The target is a carrier domain-containing protein from Streptomyces.

Target sequence: MDTATARENRTEARTENEKPPGKEYIVGRFDLSALTALLHEAAGGGNELGEDDLDTLFLDLGYDSLALLQVTGVIERDYDVTLEEEAVDEAETPRQFLDLVNGALAGRAAV

Starting minibinder: SPRRPYDAYLRVFKRKNRARIRAGEDMTGTLAAAREILAELMRTGRMSGALLRRIIAREVPPEQYDDALRFNLRLFASNRVLARVYRP

The predicted pose of the binder on its target:
Amino acid sequence: MDTATARENRTEARTENEKPPGKEYIVGRFDLSALTALLHEAAGGGNELGEDDLDTLFLDLGYDSLALLQVTGVIERDYDVTLEEEAVDEAETPRQFLDLVNGALAGRAAV
Amino acid sequence: SPRRPYDAYLRVFKRKNRARIRAGEDMTGTLAAAREILAELMRTGRMSGALLRRIIAREVPPEQYDDALRFNLRLFASNRVLARVYRP
Repeated sequence: MDTATARENRTEARTENEKPPGKEYIVGRFDLSALTALLHEAAGGGNELGEDDLDTLFLDLGYDSLALLQVTGVIERDYDVTLEEEAVDEAETPRQFLDLVNGALAGRAAV
Repeated sequence: SPRRPYDAYLRVFKRKNRARIRAGEDMTGTLAAAREILAELMRTGRMSGALLRRIIAREVPPEQYDDALRFNLRLFASNRVLARVYRP
């Protein structure tokens, strides 16, 4: 899955605050291991998540909406991003949530 | 269906408390109380003022009690779905 192909429009700017064009800095690297750690902290434990779990509903993995609210808040604070509330509510699986977070991190880096 | 009051509570709770969680407040008691309130709404479809006060007193630290109680009393009094299932 190619979550990193988001297009960016870099045609502004007249004065340079020089971000190098063409190569993103990003690196929004919020991965499954990081998500698992935050879920365990929010819920007080849990199973290790692997690639086989990426498309399983959070609820079926044992994580309710309040756990995801806590995880979202930690991410917003630690990565200094804002996640849209409706988008968070629509991200029902780890893959969807990782794509949401990494999309937001990539958008932040593309200033 | 008990899912309607459950969903109504969950939606408002998330919207009104998101900033506190982002700010890193210790929400342990407030989240525990919310989980018990949600569980009761799912189990019975109802809530009473007596039970609400007991849940909050048990789970929420004393310094947060008045704010948590005020939030919940206002929500159960004013939300169209929740007011129908609330007995003061």

All structures and binding outcomes here are computational predictions, and none has been measured.

## Round 1: R18I, R22Y, A23E

All three edits sit on the binder's helix 1. R18 forms a salt bridge with target E76, hydrogen-bonds to the L83 backbone and rests against E85. R22 contacts target E76 and hydrogen-bonds to T82 and the V81 backbone, while A23 grazes target R77.

Computed against the starting design, the trio is strongly negative for binding, so the start remains the baseline. No reliable pose emerges. Removing two positive charges and adding a negative one beside an acidic patch is a plausible cause.

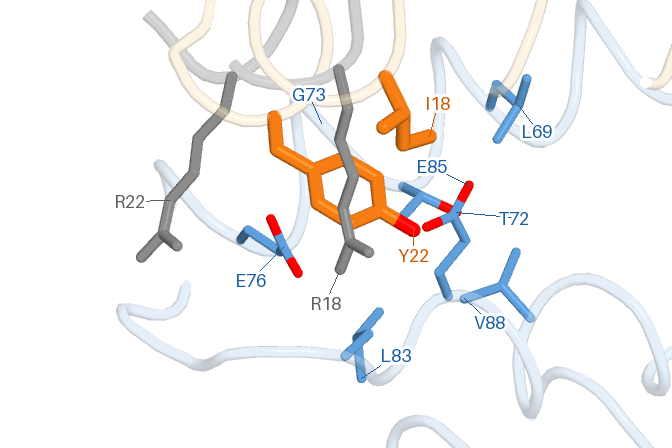
R22Y and R18I near target E76, L83 and E85, with old side chains gray, new ones orange and target residues blue. Throughout, dashed lines are the polar contacts of just the one model drawn; some don't hold up in repeat predictions, and the text doesn't count them.

## Round 2: F13I, R18K, R80P

On helix 1, F13 leans on target L66 and R18 pairs with target E76. Binder R80, on helix 5, has no lasting target contact.

Under these edits, the interface is predicted to become stronger, and all three enter the baseline. K18 keeps the E76 salt bridge and L83 backbone bond, and lies against target L69. I13 and P80 make no steady contact, and binder L10 and R15 let go of target S65 and E85, respectively. Lysine may fit this spot better, but no single edit can take the credit.

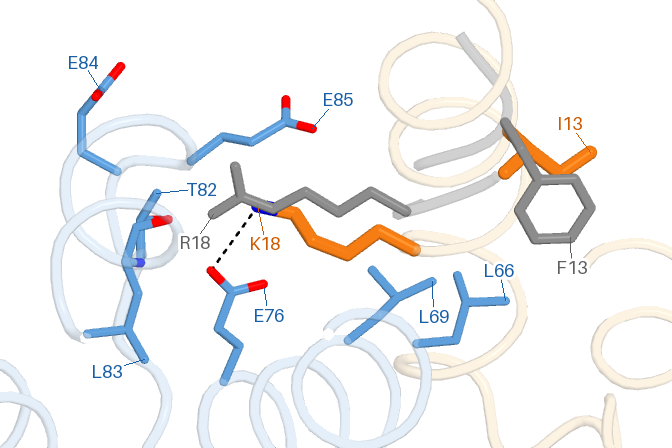
R18K and F13I with target L66, L69, E76 and L83.

## Round 3: K18H, R22G, R35E

Binder K18 and R22 both form salt bridges with target E76. R35, on helix 2, pairs with target D64 and covers L66.

The modeled complex suggests that this set greatly loosens binding, and it is dropped. The binder has no convincing placement. Probably all three salt bridges suffer, with E35 also bringing a like charge toward target D64.

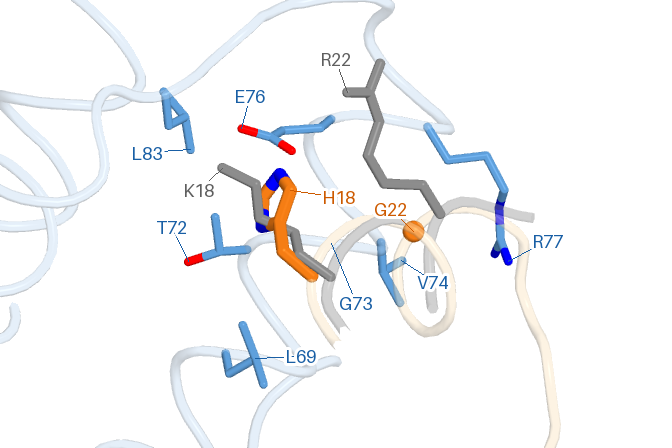
K18H and R22G laid onto the baseline's pose, near target L69, G73 and E76.

## Round 4: K16A

K16 is on binder helix 1 but has no consistent partner on the target.

The computed outcome is flat for binding, so the baseline keeps K16. Alanine makes no steady contact either, which suggests this side chain matters little to the interface.

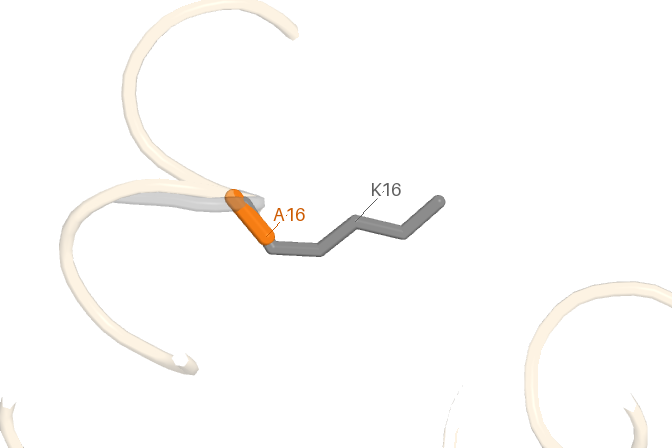
K16A, with no target residue close enough to draw.

## Round 5: R11H, N17Q, R35F

Binder R11 has no regular target contact, N17 brushes target L69, and R35 engages target D64 and L66.

With these edits, the interface is expected to become much weaker, and the baseline stands. There is no dependable pose to inspect. Phenylalanine cannot replace the salt bridge to D64, making R35F the likeliest suspect of the three.

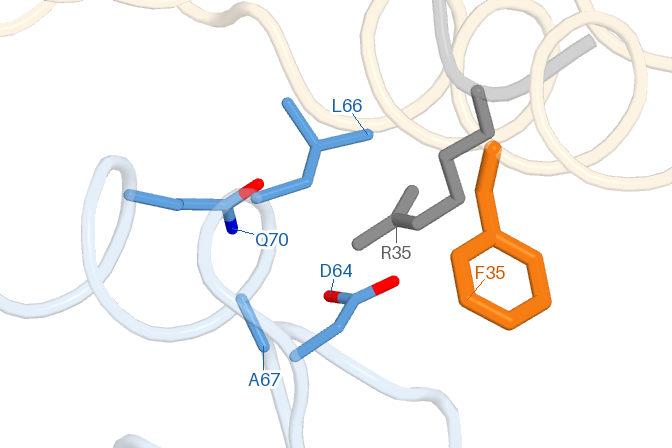
R35F beside target D64, L66, A67 and Q70.

## Round 6: R15M, K18R, R22Y

Binder R15 has no steady partner in this baseline. K18 contacts target L69, E76 and the L83 backbone, while R22 lies over target G73 and pairs with E76.

Modeling suggests that the combination loosens binding, so it is not kept. R18 bridges to target E76 and E85 and retains the backbone bond, but leaves L69. Y22 rests on target E76 and R77 without a salt bridge, and M15 stays unengaged. The lost L69 packing or the bulky ring could be responsible.

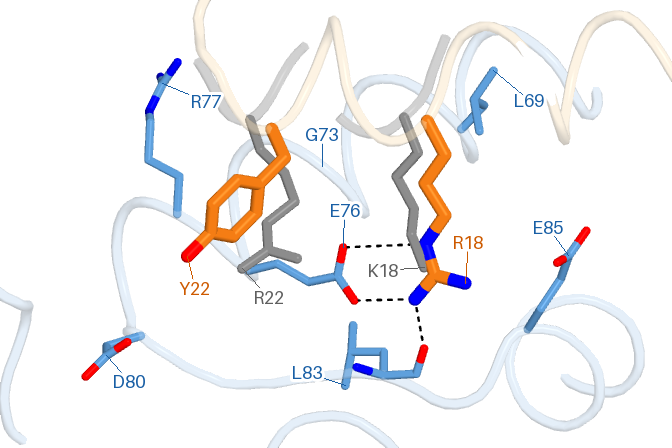
K18R and R22Y among target L69, E76, R77 and E85.

## Round 7: R11K, T28V, A34K

Binder R11 makes no lasting contact. On helix 2, T28 lightly touches target Q70, and A34 just reaches target L66.

Computed against the baseline, these edits are strongly negative for binding and are discarded. No trustworthy pose results, and such faint original contacts do not explain so large a drop.

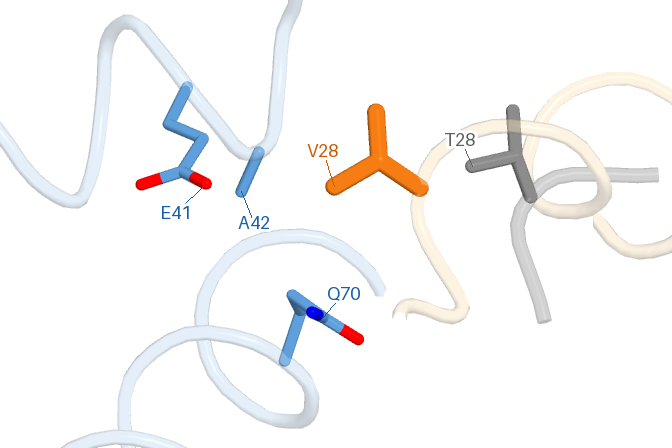
T28V near target E41, A42 and Q70.

## Round 8: R22V

Binder R22 sits against target G73 and E76, forming a salt bridge with the latter.

Under R22V, the predicted interface becomes stronger, and valine joins the baseline. V22 keeps both packing contacts without the charge pair, and binder L10 regains target S65. Since G73 has no side chain, a compact hydrophobic residue can probably settle close to the target helix here, while K18 still supplies a charge for E76.

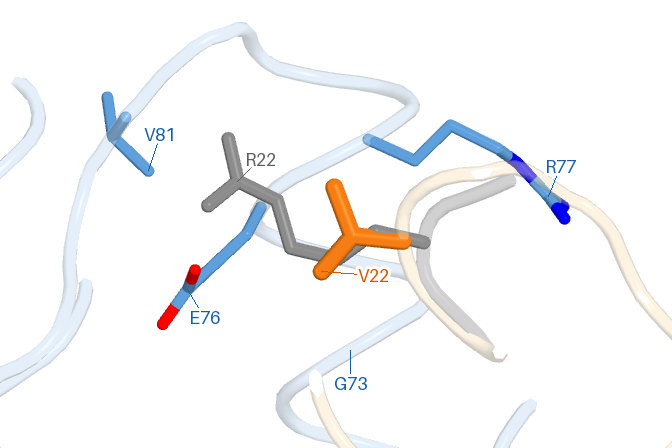
R22V facing target G73, E76, R77 and V81.

## Round 9: K14R

K14, on binder helix 1, hydrogen-bonds to target S65, lies along L69 and forms a salt bridge with D89.

The modeled complex suggests that K14R loosens binding, so lysine stays. Arginine retains L69 and D89 and adds packing and a salt bridge with target E85, but loses the S65 bond. Its broad, flat tip may fit less well than lysine's small amine, even with an extra charge pair.

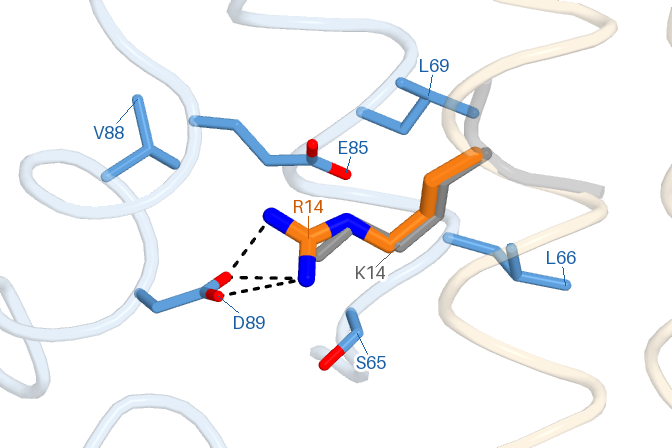
K14R with target S65, L69, E85 and D89.

## Round 10: K18Q

Binder K18 now packs against target L69 and E76, pairing its charge with E76.

The computed effect of K18Q is strongly negative for binding, leaving the baseline unchanged. The binder cannot be placed with confidence. Glutamine is fairly long and polar but neutral, which points to the positive charge as the missing ingredient.

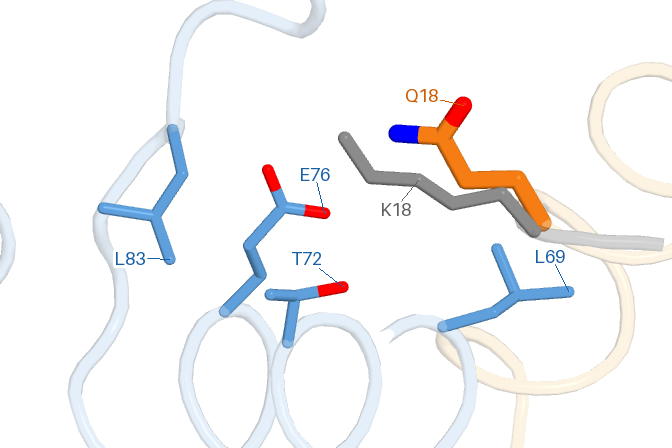
K18Q near target L69, T72, E76 and L83.

## Round 11: K14I

Binder K14 combines packing against target L69 with polar links to S65 and D89.

Under K14I, the interface is predicted to become far weaker, and the edit is set aside. Isoleucine holds on to L69 alone. Hydrophobic contact apparently cannot make up for losing the amine and its polar partners.

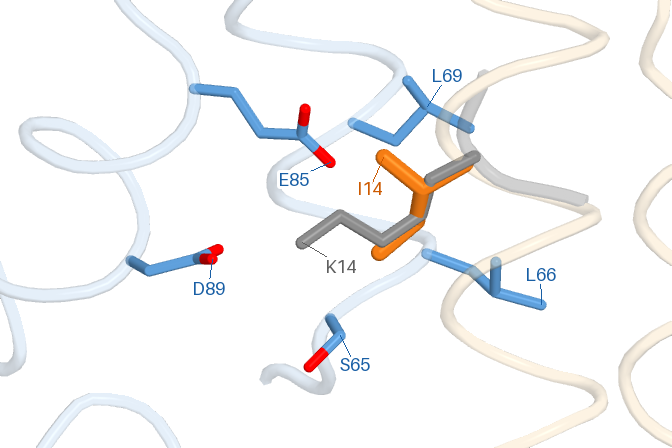
K14I beside target S65, L69 and D89.

## Round 12: K18N

Binder K18 reaches along target L69 to its salt bridge with E76.

The model suggests that K18N loosens binding sharply, so K18 remains. No credible pose is found. Asparagine lacks both lysine's charge and its reach, and the similar result with glutamine favors charge as the shared explanation.

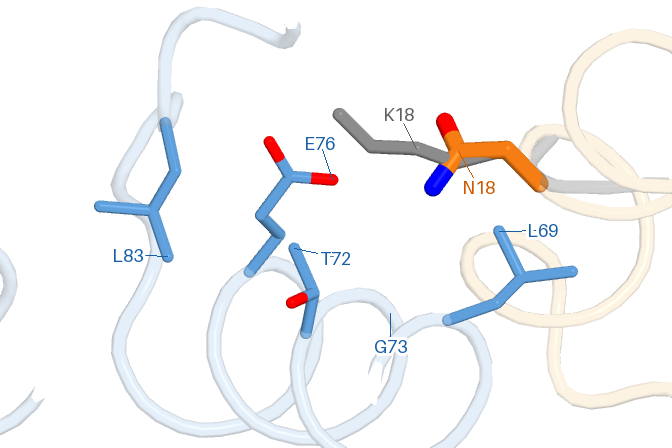
K18N with target L69, G73 and E76.

## Round 13: L10Q, I13W, L38M

These binder residues gather around target L66. On helix 1, L10 rests on it and on S65, while I13 only skims it. L38 meets it from helix 2.

Computed against the baseline, the set is strongly negative for binding and goes no further. Q10 hydrogen-bonds to S65 but gives up leucine's packing. W13 contacts target L66 and L69, M38 keeps L66, and binder K14 now touches L66 too. A polar residue in this hydrophobic cluster, or crowding by tryptophan, may outweigh the added contacts.

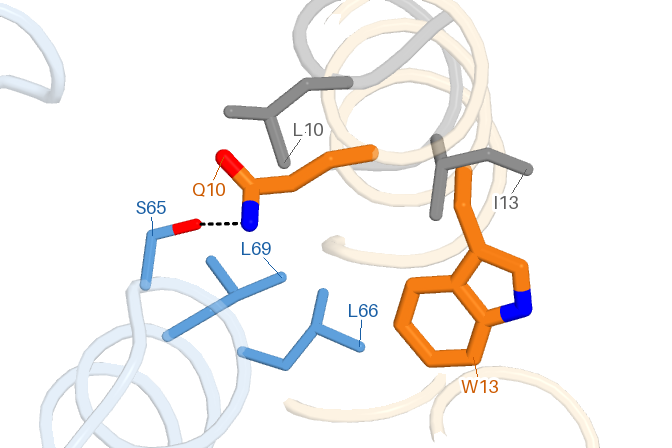
L10Q and I13W around target S65, L66 and L69.

## Round 14: R35Y

Binder R35 forms a salt bridge with target D64 and leans against L66.

Under R35Y, the interface is expected to become much weaker, so arginine is retained. The prediction gives no reliable pose. Tyrosine offers packing surface but no positive charge for D64, a shortcoming that would also fit the glutamate and phenylalanine variants in rounds 3 and 5.

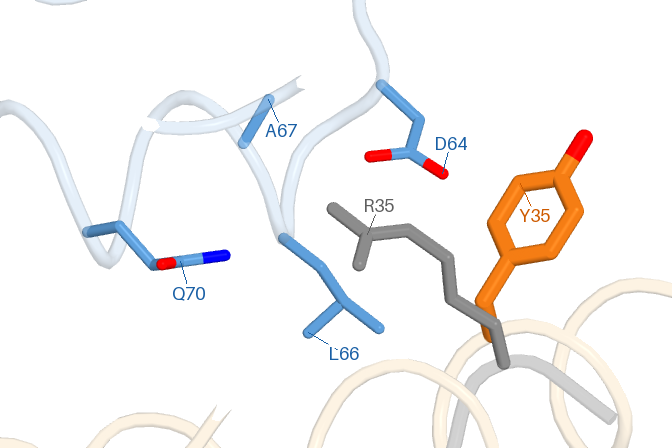
R35Y near target D64, L66, A67 and Q70.

## Round 15: L38F

Binder L38 makes a leucine-to-leucine contact with target L66.

The modeled complex suggests that L38F loosens binding, and the baseline holds. F38 has no stable target contact, and binder L10 slips off target S65. The rigid ring probably cannot occupy the space that suits leucine, although both are hydrophobic.

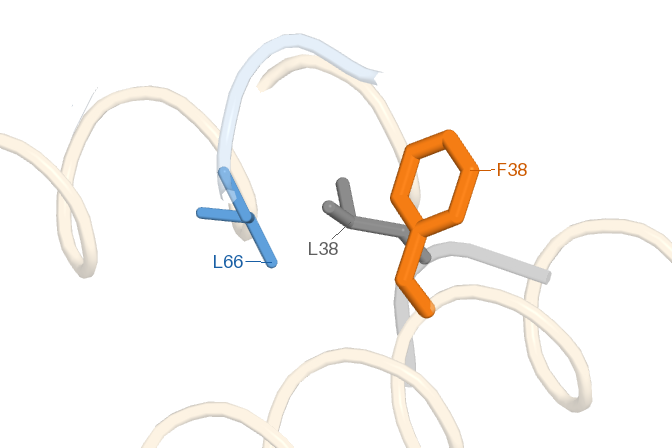
L38F beside target L66.

## Round 16: K14H

Binder K14 contacts target S65 and L69 and pairs with D89.

The computed result for K14H is strongly negative for binding, so it is not carried forward. Histidine hydrogen-bonds to S65, including its backbone, and packs against S65 and L69, while binder R15 gains a salt bridge with target E85. The D89 bridge is gone, however. As with isoleucine, that loss seems to matter more than the contacts left in its place.

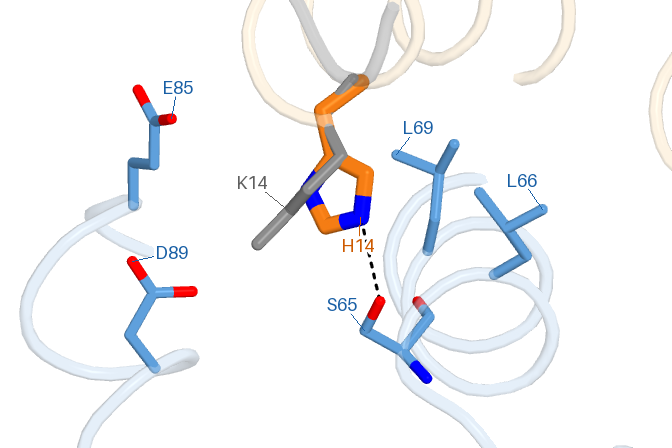
K14H among target S65, L69, E85 and D89.

## Round 17: L10Y, K14N, K18Q

Binder L10 lies on target S65 and L66. K14 and K18 both touch target L69 and pair with D89 and E76, respectively.

With these edits, the predicted interface becomes far weaker, and none is kept. No clear pose emerges. K18Q alone is already very damaging in round 10, and neutralizing position 14 probably compounds it. The effect of L10Y cannot be separated out.

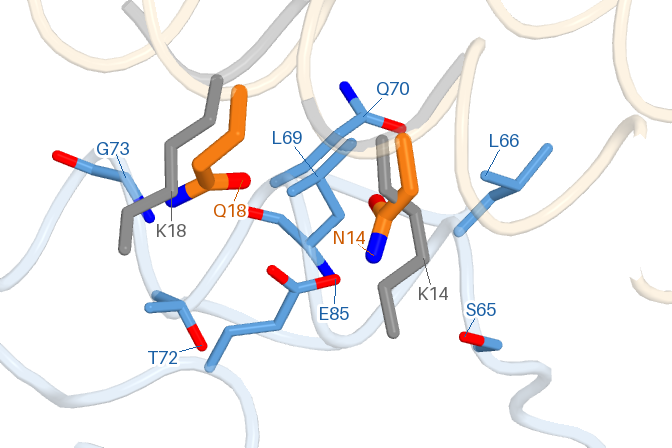
K18Q and K14N laid onto the baseline's pose, near target S65, L69 and G73.

## Round 18: N17A

N17, on binder helix 1, makes only glancing contact with target L69.

The modeled complex suggests that N17A tightens binding, and this becomes the baseline. A17 still only grazes L69, but binder I21 trades target L69 for V74, and L10 loses target S65. Alanine favors helices more than asparagine does and takes less room, so it may steady helix 1 or let it settle differently.

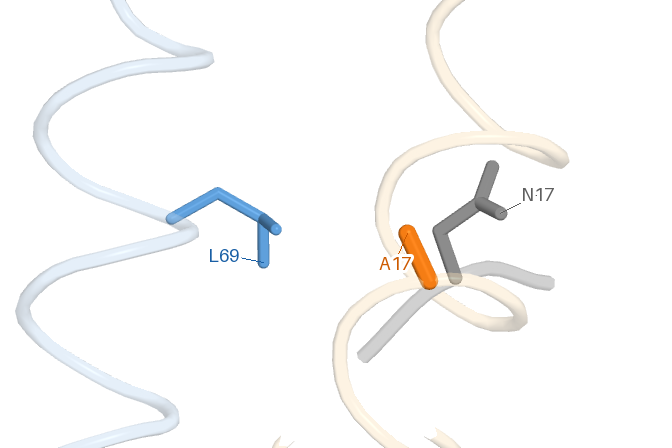
N17A next to target L69.

## Round 19: K14R

In the A17 baseline, binder K14 touches target L69 and pairs with D89, without the earlier S65 hydrogen bond.

Computed against this baseline, K14R is negative for binding and is dropped. Arginine again keeps L69 and D89 and adds a salt bridge with target E85. Losing the S65 bond therefore cannot explain both arginine results. Side-chain shape may matter, but the contacts do not settle it.

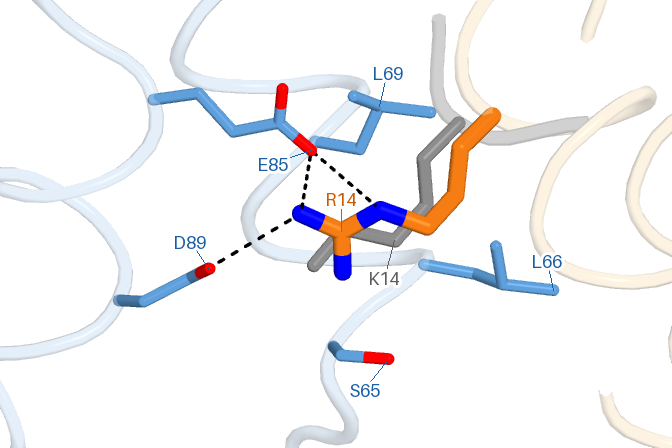
K14R beside target L69, E85 and D89.

## The resulting design

The best design overall comes from round 18. It carries F13I, N17A, R18K, R22V and R80P, and is predicted to bind far better than the start, with a confidently modeled interface.

Final sequence: SPRRPYDAYLRVIKRKAKARIVAGEDMTGTLAAAREILAELMRTGRMSGALLRRIIAREVPPEQYDDALRFNLRLFASNPVLARVYRP

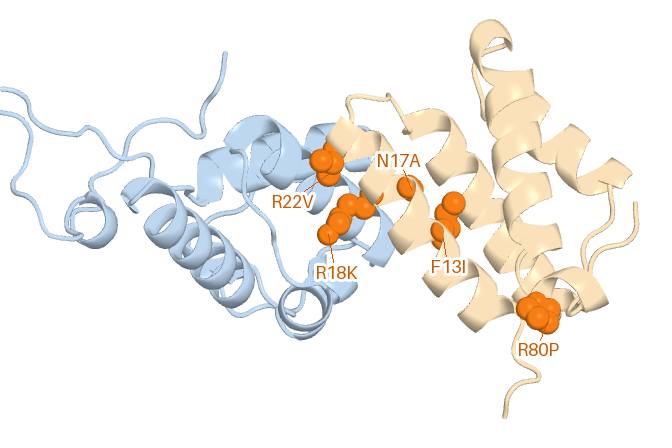
The whole final complex, with the target pale blue, the binder pale orange and side chains that differ from the start as orange spheres.

## What this target wants from a binder

The predictions favor a binder that packs along the target helix from L66 to E76 and places positive charges at the surrounding acidic residues. Binder K14 pairs with target D89, K18 with E76, and R35 with D64, and each also lies against a target leucine. Lysine is the best residue tried at 14. It also suits 18, though its advantage over arginine there is never isolated.

Alongside those charges, the models favor modestly sized side chains. Binder V22 covers target G73 and E76, and alanine is preferred to asparagine at 17. Binder I21 meets target Q70, G73 and V74, while L31 packs against Q70 and T28 hydrogen-bonds to it, although none of these three is varied alone.

The predictions argue against removing the positive charge at 14, 18 or 35, replacing L38 with a bulky ring, or assuming that an extra salt bridge or hydrogen bond will make a better interface.